The target was the RNA-binding protein KhpA from Candidatus Beckwithbacteria bacterium.

Target sequence (residues named without a prefix): MQELLHYILEGIVDHPEDIEIRGNESEFGFINLEVKVNPEDMGKVIGKRGQTIGAIRKLLRVKAIKLGKRFQLTLLDEQQKD

Starting antibody Fv (heavy chain H: and light chain L:, each numbered sequentially): VH: QVQLVQSGAEVKKPGSSVKVSCKASGGFSSLTAISWVRQAPGQGLEWMGWINPKKGKTNYAQKFQGRVIITADESSNTAYMELNSLKSEDTAVYYCAKHQEWIIIGREIYFSGALGIWGQGTMVTVSS VL: DIVLTQTPLSLPVSLGDQASISCRSSQSVLHSDGNNYLHWYLQKPGQSPKLLIYKASNRASGVPDRFSGSGSGTDFTLKISRVEAEDLGVYFCSQSDVGGRQTFGAGTKLELK

Folding the sequences together gives this model.
């Protein structure tokens, strides 16, 4: 799953060196994925009305079904305030 | 579900080496990292290093650099820790433990997070 | 290197007491993902350490809700709302960095008066 995600992100972003993917798997086979990209690339990853990130989630869901896993994908926003 | 089962207790002389095994019942993936942590009698915990068995990548604590060799055999789902040039202060229980979490930065994988699953421990006694 | 200082080193209690254990880090354990990578383990006599709390406040699977973790940056606390006999043992705080390096506090022994 993470290899597919990284491959897709490298093809979309202008700053692939800034890609960070964090993950863990619960004992119940649930995979949590968190992605950080350069702030200039956030719009490219999300896409209009979230269509790009939605498509990424759909592709990852197909891979997750093949592996017998469930997952959640979160895109971290660096410009967030407390 | 995932269990880490370690080899039995060992008694060693100073100057010799010890190799402790840690078998993972759930096997290894490219996202698996196994750490080694030791505990001298009545003392705290001391991290020695980790291995990503699938890729052979290791990271050693500075204190053990040059004396510890951490390896793995994917076919047997077993990680190993070898400690050379043993001294009496190396007498300890040696644990293997699995990292909960991984991170990819650029093209490198790292293993952050807590040690979620621990082996039962292997007592290594170094005495003359 | 990061140093973790636990207080107290020994904590005598009666069953049913509240207990509070402190862990202070010489440097911030806050990572760029917004999480504090400070963890708590319990080692019961004759057993391996067991993970209780990860990333400051998240209970590991199977850990009773009488255990709670709090804090941020450099100052962290583990609380036990009502101590039970199975909670006796040594509590270690730990930090992990992005490279997977681990450091441990010296431990706090929770024991009966």
């Amino acid at each position: 799953m993470q290899e597919l995600l990284h491959y897709i992100l490298e093809g979309i972003v202008d700053h692939p060196e800034d890609i960070e993917i964090r993950g863990n798997e619960s004992e119940f086979g649930f995979i949590n994925l968190e992605v950080k990209v350069n702030p200039e690339d956030m719009g490219k990853v999300i896409g209009k009305r979230g269509q790009t990130i939605g498509a990424i989630r759909k592709l990852l869901r197909v891979k997750a079904i093949k592996l017998g896993k469930r997952f959640q994908l979160t895109l971290l926003d660096e410009q967030q305030k407390d | 579900q995932v269990q880490l089962v370690q080899s039995g207790a060992e008694v060693k002389k100073p100057g010799s080496s010890v190799k402790v095994s840690c078998k993972a019942s759930g096997g290894f993936s490219s996202l698996t990292a196994i750490s080694w942590v030791r505990q001298a009698p009545g003392q705290g915990l001391e991290w020695m290093g980790w291995i990503n068995p699938k890729k052979g990548k290791t990271n050693y604590a500075q204190k053990f650099q040059g004396r510890v060799i951490i390896t793995a055999d994917e076919s047997s789902n077993t990680a190993y820790m070898e400690l050379n040039s043993l001294k009496s202060e190396d007498t300890a229980v040696y644990y293997c433990a699995k990292h909960q979490e991984w991170i990819i930065i650029g093209r490198e994988i790292y293993f952050s997070g807590a040690l979620g699953i621990w082996g039962q421990g292997t007592m290594v006694t170094v005495s003359s | 290197d990061i140093v973790l200082t636990q207080t107290p080193l020994s904590l005598p209690v009666s069953l049913g007491d509240q207990a509070s254990i402190s862990c202070r880090s010489s440097q911030s354990v806050l990572h760029s993902d917004g999480n504090n990578y400070l963890h708590w383990y319990l080692q019961k006599p004759g057993q391996s350490p067991k993970l209780l709390i990860y990333k400051a406040s998240n209970r590991a699977s199977g850990v009773p809700d009488r255990f709670s973790g709090s804090g941020s940056g450099t100052d962290f606390t583990l609380k036990i709302s009502r101590v039970e006999a199975e909670d006796l043992g040594v509590y270690f705080c730990s930090q992990s960095d992005v490279g997977g390096r681990q450091t441990f506090g010296a431990g706090t022994k929770l024991e009966l008066k």

Every structure and binding outcome described here came from prediction, and none was measured.

## Variant 1

The binder was changed by H:p.Leu31Ile, L:p.Ser32Ala and L:p.Asp33Phe, and predicted binding was impaired. In the parent, here the starting design, H:Leu31 rested against Gln2, L:Ser32 skimmed the target, and L:Asp33 formed a salt bridge with Arg22. The variant could not be placed reliably on the target, so losing that bridge was only one possible cause.

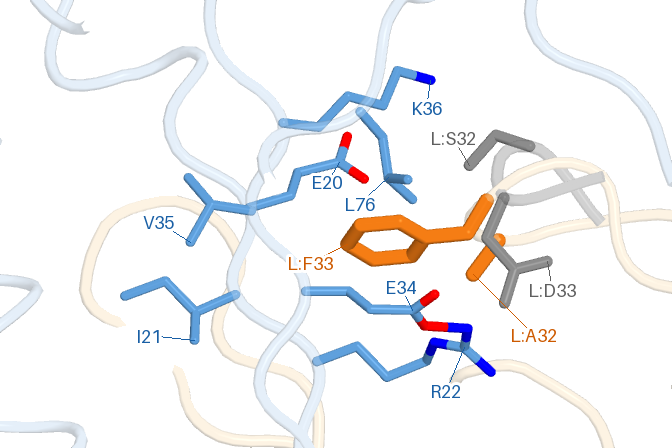
L:p.Asp33Phe and L:p.Ser32Ala near Glu20, Arg22 and Lys36, with old side chains gray, new ones orange and target residues blue. The close-ups each come from a single predicted structure, whose polar contacts are dashed; a bond that most other predictions lack is treated as absent in the text.

## Variant 2

H:p.Glu101Lys, H:p.Ile104Gly and L:p.Tyr37Arg likely disfavored complex formation, and strongly. In the parent, H:Glu101 touched Asn24, H:Ile104 paired its backbone with that of Ile21, and L:Tyr37 hydrogen-bonded to Arg22. No dependable pose emerged. Glycine may have loosened the heavy-chain CDR3 loop, and the new positive charges may have repelled Arg22.

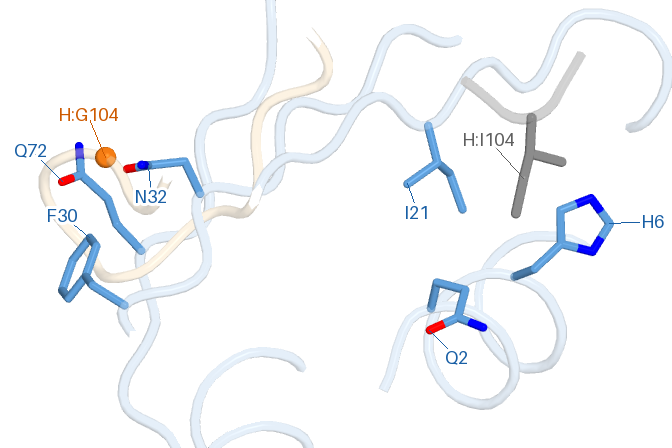
H:p.Ile104Gly near Gln2, His6 and Ile21, with the variant laid onto the parent's pose.

## Variant 3

With H:p.Ile103Met, H:p.Ile104Leu and L:p.Asp33Phe, the binder's predicted hold was about unchanged. H:Met103 still lay against Arg22, and H:Leu104 kept the backbone bond to Ile21. L:Phe33 exchanged the salt bridge for packing across Glu20, Arg22, Glu34, Lys36 and Leu76. Long charged side chains offer a ring their hydrocarbon stems, which perhaps offset the loss. The parent was retained.

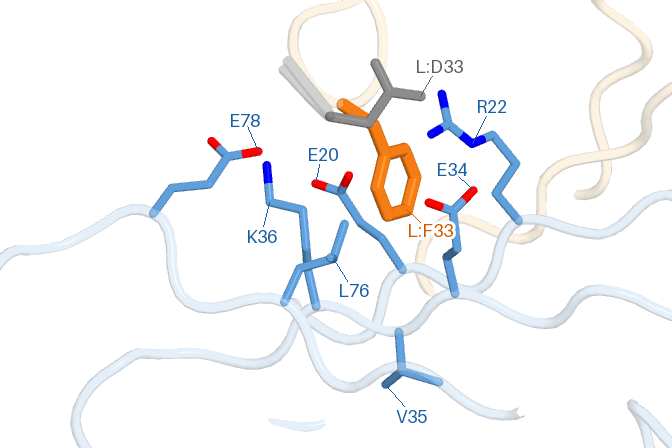
L:p.Asp33Phe with Glu20, Arg22, Glu34, Lys36 and Leu76.

## Variant 4

Through H:p.Ile105Met, H:p.Gly106Thr and L:p.Tyr37Leu, computed affinity fell sharply. The parent's H:Ile105 made little contact, but the H:Gly106 backbone hydrogen-bonded to His6 and Ile19. Threonine may have resisted a backbone shape that glycine allowed, and leucine lacked the hydroxyl that L:Tyr37 could offer Arg22. Without a trustworthy pose, both ideas remained conjecture.

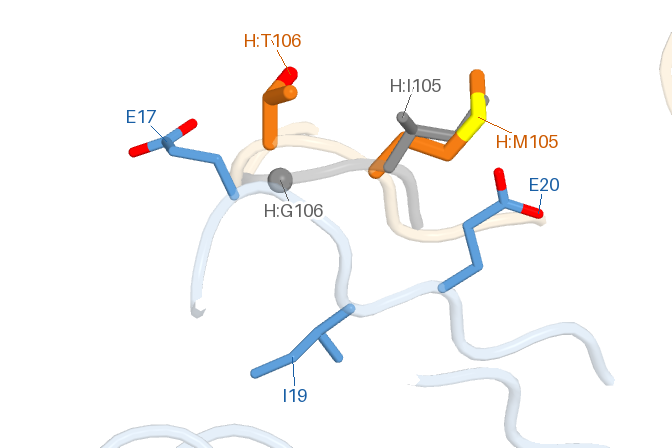
H:p.Gly106Thr and H:p.Ile105Met near Glu17, Ile19 and Glu20.

## Variant 5

Set against the parent, the variant with H:p.Ser112Thr, L:p.Ser32Arg and L:p.Asp33Phe was predicted to bind tighter. Both serines had only grazed the target, and neither replacement made lasting contact. L:Phe33 formed a backbone hydrogen bond to Arg22, which now took H:Glu101 as its salt-bridge partner.

Removing the aspartate may also have eased repulsion from Glu34. However, the same edit had appeared in variants 1 and 3 without a gain, so it could not take sole credit. All three edits were carried forward.

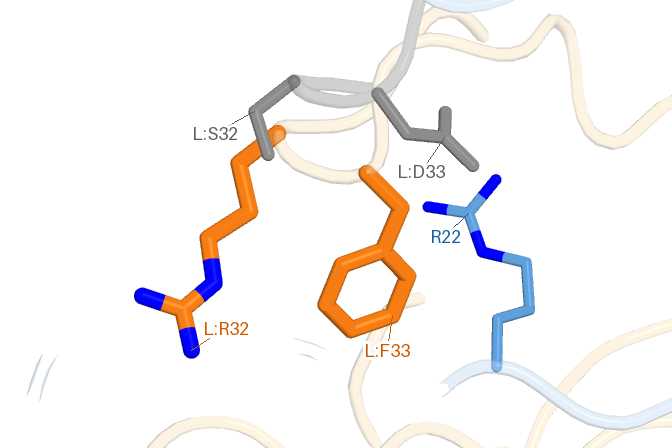
L:p.Asp33Phe and L:p.Ser32Arg near Arg22, with the old binder laid onto the new pose.

## Variant 6

The binder was changed by H:p.Leu31His, H:p.Ile104Phe and L:p.Phe33Trp, and what followed was enhanced binding in the prediction. H:His31 hydrogen-bonded to Glu25, whereas leucine had touched Gln2. H:Phe104 kept the backbone bond to Ile21 and spread its ring across Gln2, Glu3, His6 and Ile21. L:Trp33 hydrogen-bonded to Glu20 and covered the patch around Arg22, Glu34, Lys36 and Leu76.

The larger rings plausibly buried more surface, outweighing contacts lost by H:Trp102 and H:Gly106. This variant became the parent.

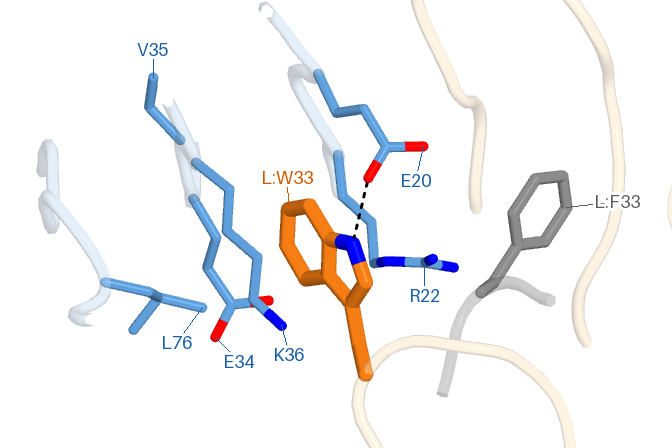
L:p.Phe33Trp with Glu20, Arg22, Glu34, Lys36 and Leu76, the old binder laid onto the new pose.

## Variant 7

H:p.Glu101Gln and L:p.Tyr37Glu likely made complex formation far less favorable. H:Gln101 preserved the packing against Arg22 and Asn24 and added a hydrogen bond to Asn24. L:Glu37 lost tyrosine's bond to Arg22 and found no stable partner, despite its complementary charge. That loss, or the neutralizing of H:Glu101 beside Arg22, may have been responsible.

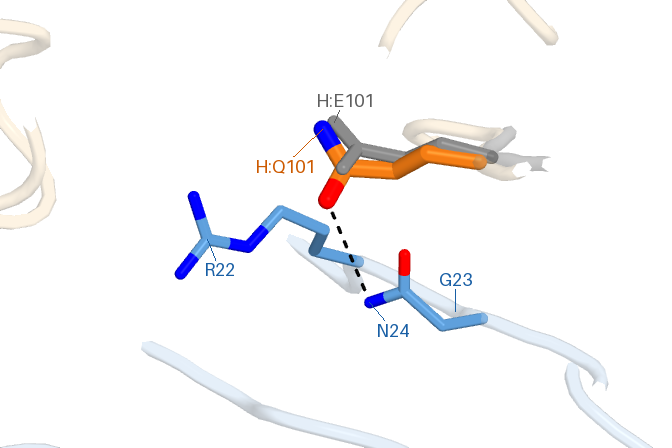
H:p.Glu101Gln beside Arg22, Gly23 and Asn24.

## Variant 8

In the variant with H:p.Ser30Tyr and H:p.Gly106Leu, the modelled hold on the target was much weaker. H:Ser30 had hydrogen-bonded to Gln2 and Glu3, whereas tyrosine only brushed Glu3. H:Leu106 reached Glu17, but heavy-chain contacts with Glu27 and Phe28 disappeared, suggesting that the added bulk had shifted the binder.

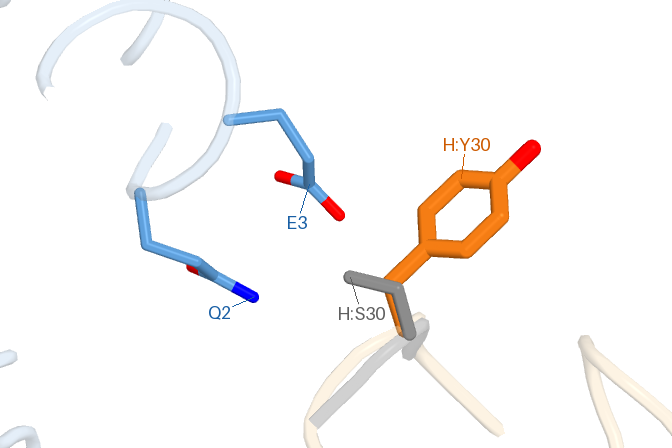
H:p.Ser30Tyr near Gln2 and Glu3.

## Variant 9

The binder was modified through H:p.Ile103Leu and H:p.Ile117Met, and its predicted affinity rose. H:Leu103 settled against Arg22, which isoleucine had scarcely reached in the parent, while H:Met117 maintained the contact with Glu27. L:Asn35 also gained a hydrogen bond to Arg22. A closer fit around that arginine was a plausible cause, though neither edit was tested alone. Both were carried forward.

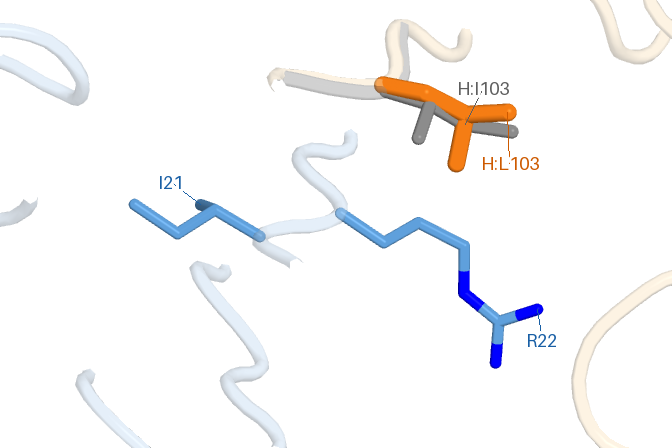
H:p.Ile103Leu beside Ile21 and Arg22.

## Variant 10

Compared with the parent, the variant with H:p.Trp102Thr and H:p.Arg107Asn was expected to bind far more weakly. H:Trp102 had hydrogen-bonded to Gln2 and lain across Gln2, Gly23, Asn24, Glu25 and Ile31. The much smaller threonine kept only the backbone bond to Gly23. Neutral H:Asn107 gave up the salt bridge with Glu10, so either edit could have been costly.

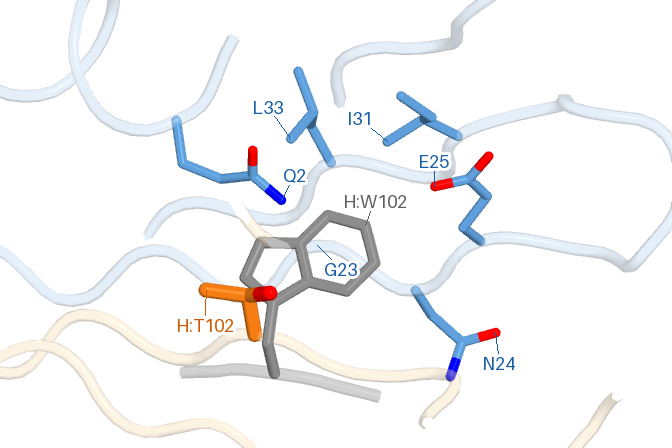
H:p.Trp102Thr with Gln2, Gly23, Asn24, Glu25 and Ile31.

## Variant 11

The binder was changed by H:p.Ser30Val and H:p.Trp102Tyr, and the predicted result was a large impairment. H:Val30 lost serine's hydrogen bond to Gln2. H:Tyr102 still met Gln2 and Gly23 but no longer covered Asn24, Glu25 or Ile31. Bonds from H:His31, H:Lys98 and H:Gln100 to Glu25 also vanished, hinting that the larger tryptophan ring had helped seat its neighbors.

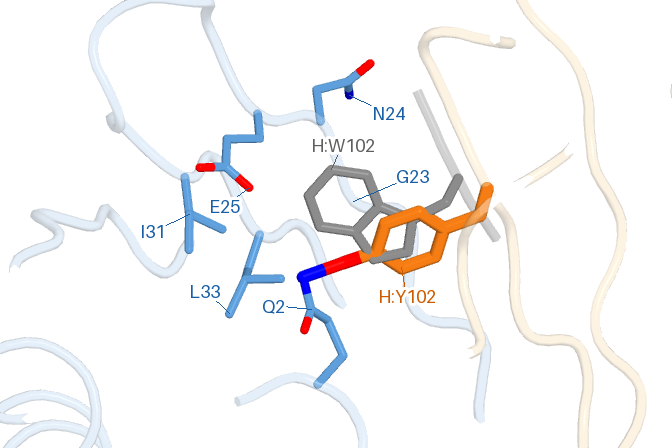
H:p.Trp102Tyr with Gln2, Gly23, Asn24, Glu25 and Ile31.

## Variant 12

H:p.Ser30Tyr and L:p.Trp33Asp likely disfavored complex formation by a wide margin. L:Asp33 restored the original salt bridge with Arg22 but surrendered tryptophan's broad packing, and the parent's bridge between L:Arg32 and Glu20 broke. A charge pair seemed a poor substitute for the ring, although H:Tyr30, which traded a Gln2 hydrogen bond for contact with Glu3, may have shared the blame.

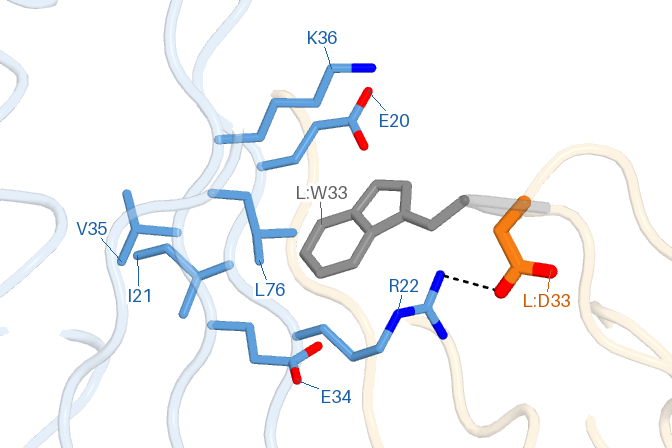
L:p.Trp33Asp with Glu20, Arg22, Glu34, Lys36 and Leu76.

## Variant 13

With H:p.Glu101Leu and L:p.Tyr37His, the binder's computed hold was far weaker. Both original residues had contacted Arg22. Leucine removed a complementary charge, and histidine may have been too short to reproduce tyrosine's hydrogen bond, but the pose was too uncertain to tell.

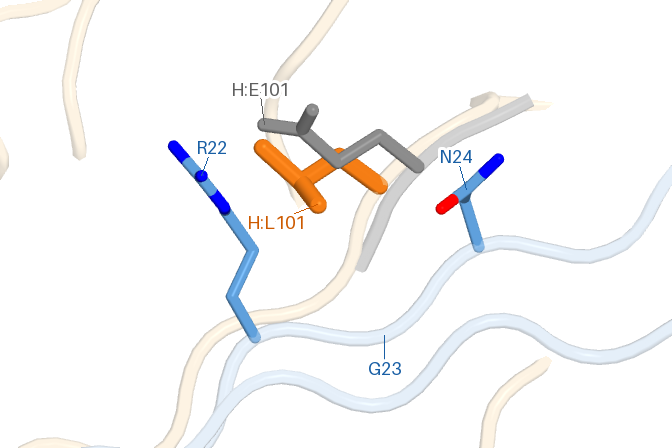
H:p.Glu101Leu near Arg22, Gly23 and Asn24.

## Variant 14

The binder was modified through H:p.Phe104Tyr, H:p.Gly116Thr and L:p.Arg32Tyr, and its predicted affinity held roughly steady. H:Tyr104 reproduced phenylalanine's contacts, and H:Thr116 lost only a glancing touch on Glu27. L:Tyr32 gave up the salt bridge with Glu20, suggesting that this bridge was dispensable or its loss compensated. The parent was kept.

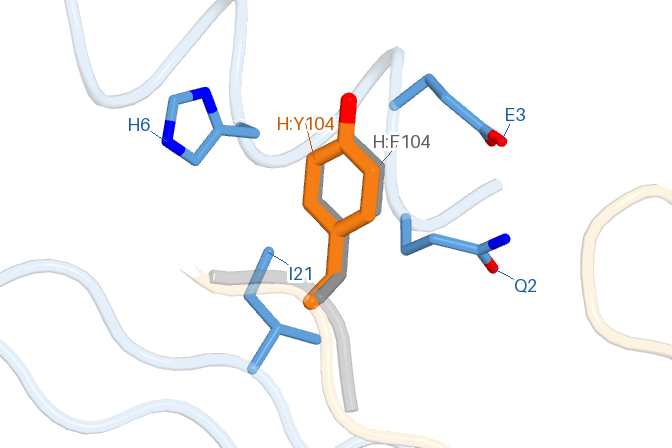
H:p.Phe104Tyr with Gln2, Glu3, His6 and Ile21.

## Variant 15

Against the parent, the variant with H:p.Glu101His, H:p.Phe104Pro and L:p.Trp33Glu was predicted to bind much more weakly. No reliable pose was found, leaving only chemical inference. Proline lacks a backbone NH and may have disrupted pairing with Ile21, while L:Glu33 put a negative charge where tryptophan had lain against Glu20 and Glu34. H:His101 also removed an acid beside Arg22.

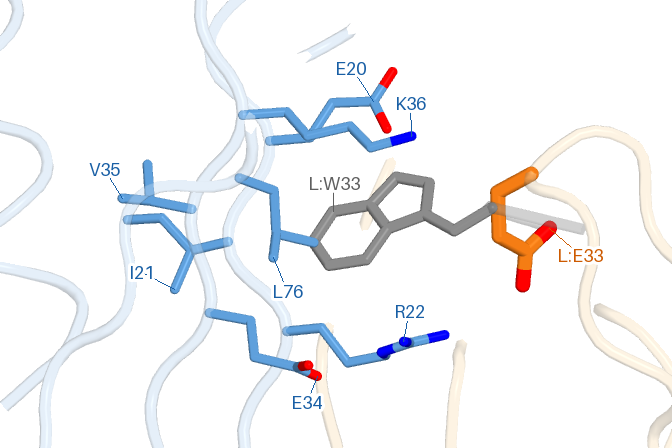
L:p.Trp33Glu near Glu20, Arg22, Glu34 and Lys36, with the variant laid onto the parent's pose.

## The final design

Variant 9 was the best overall and was predicted to bind far better than the start. It carried H:p.Leu31His, H:p.Ile103Leu, H:p.Ile104Phe, H:p.Ser112Thr, H:p.Ile117Met, L:p.Ser32Arg and L:p.Asp33Trp.

Final sequence: VH: QVQLVQSGAEVKKPGSSVKVSCKASGGFSSHTAISWVRQAPGQGLEWMGWINPKKGKTNYAQKFQGRVIITADESSNTAYMELNSLKSEDTAVYYCAKHQEWLFIGREIYFTGALGMWGQGTMVTVSS VL: DIVLTQTPLSLPVSLGDQASISCRSSQSVLHRWGNNYLHWYLQKPGQSPKLLIYKASNRASGVPDRFSGSGSGTDFTLKISRVEAEDLGVYFCSQSDVGGRQTFGAGTKLELK

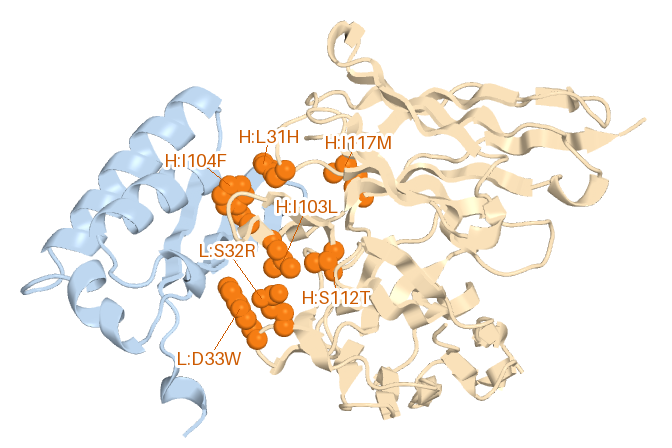
The final complex, with the target pale blue, the binder pale orange and side chains that differ from the start as orange spheres.

## What the target wanted

The predictions favored a heavy-chain CDR3 that paired its backbone with the target strand at Ile21, Gly23 and Glu25, supported by large aromatic side chains. These were tryptophan at H:102, phenylalanine or tyrosine at H:104 against the helix, and tryptophan at L:33 over the patch around Glu20 and Lys36.

They also favored surrounding Arg22 with acidic H:Glu101, aliphatic H:Leu103 and hydrogen bonds from L:Asn35 and L:Tyr37. Elsewhere, small polar H:Ser30 suited Gln2, H:His31 and H:Lys98 engaged Glu25, and positive H:Arg107 matched Glu10.

The predictions went against variants that replaced H:Ser30, H:Glu101 or L:Tyr37, shrank H:Trp102, enlarged H:Gly106, put glycine or proline at H:104, or exchanged L:Trp33 for an acid. Because every edit came with others, these preferences described combinations and did not establish any single residue's contribution.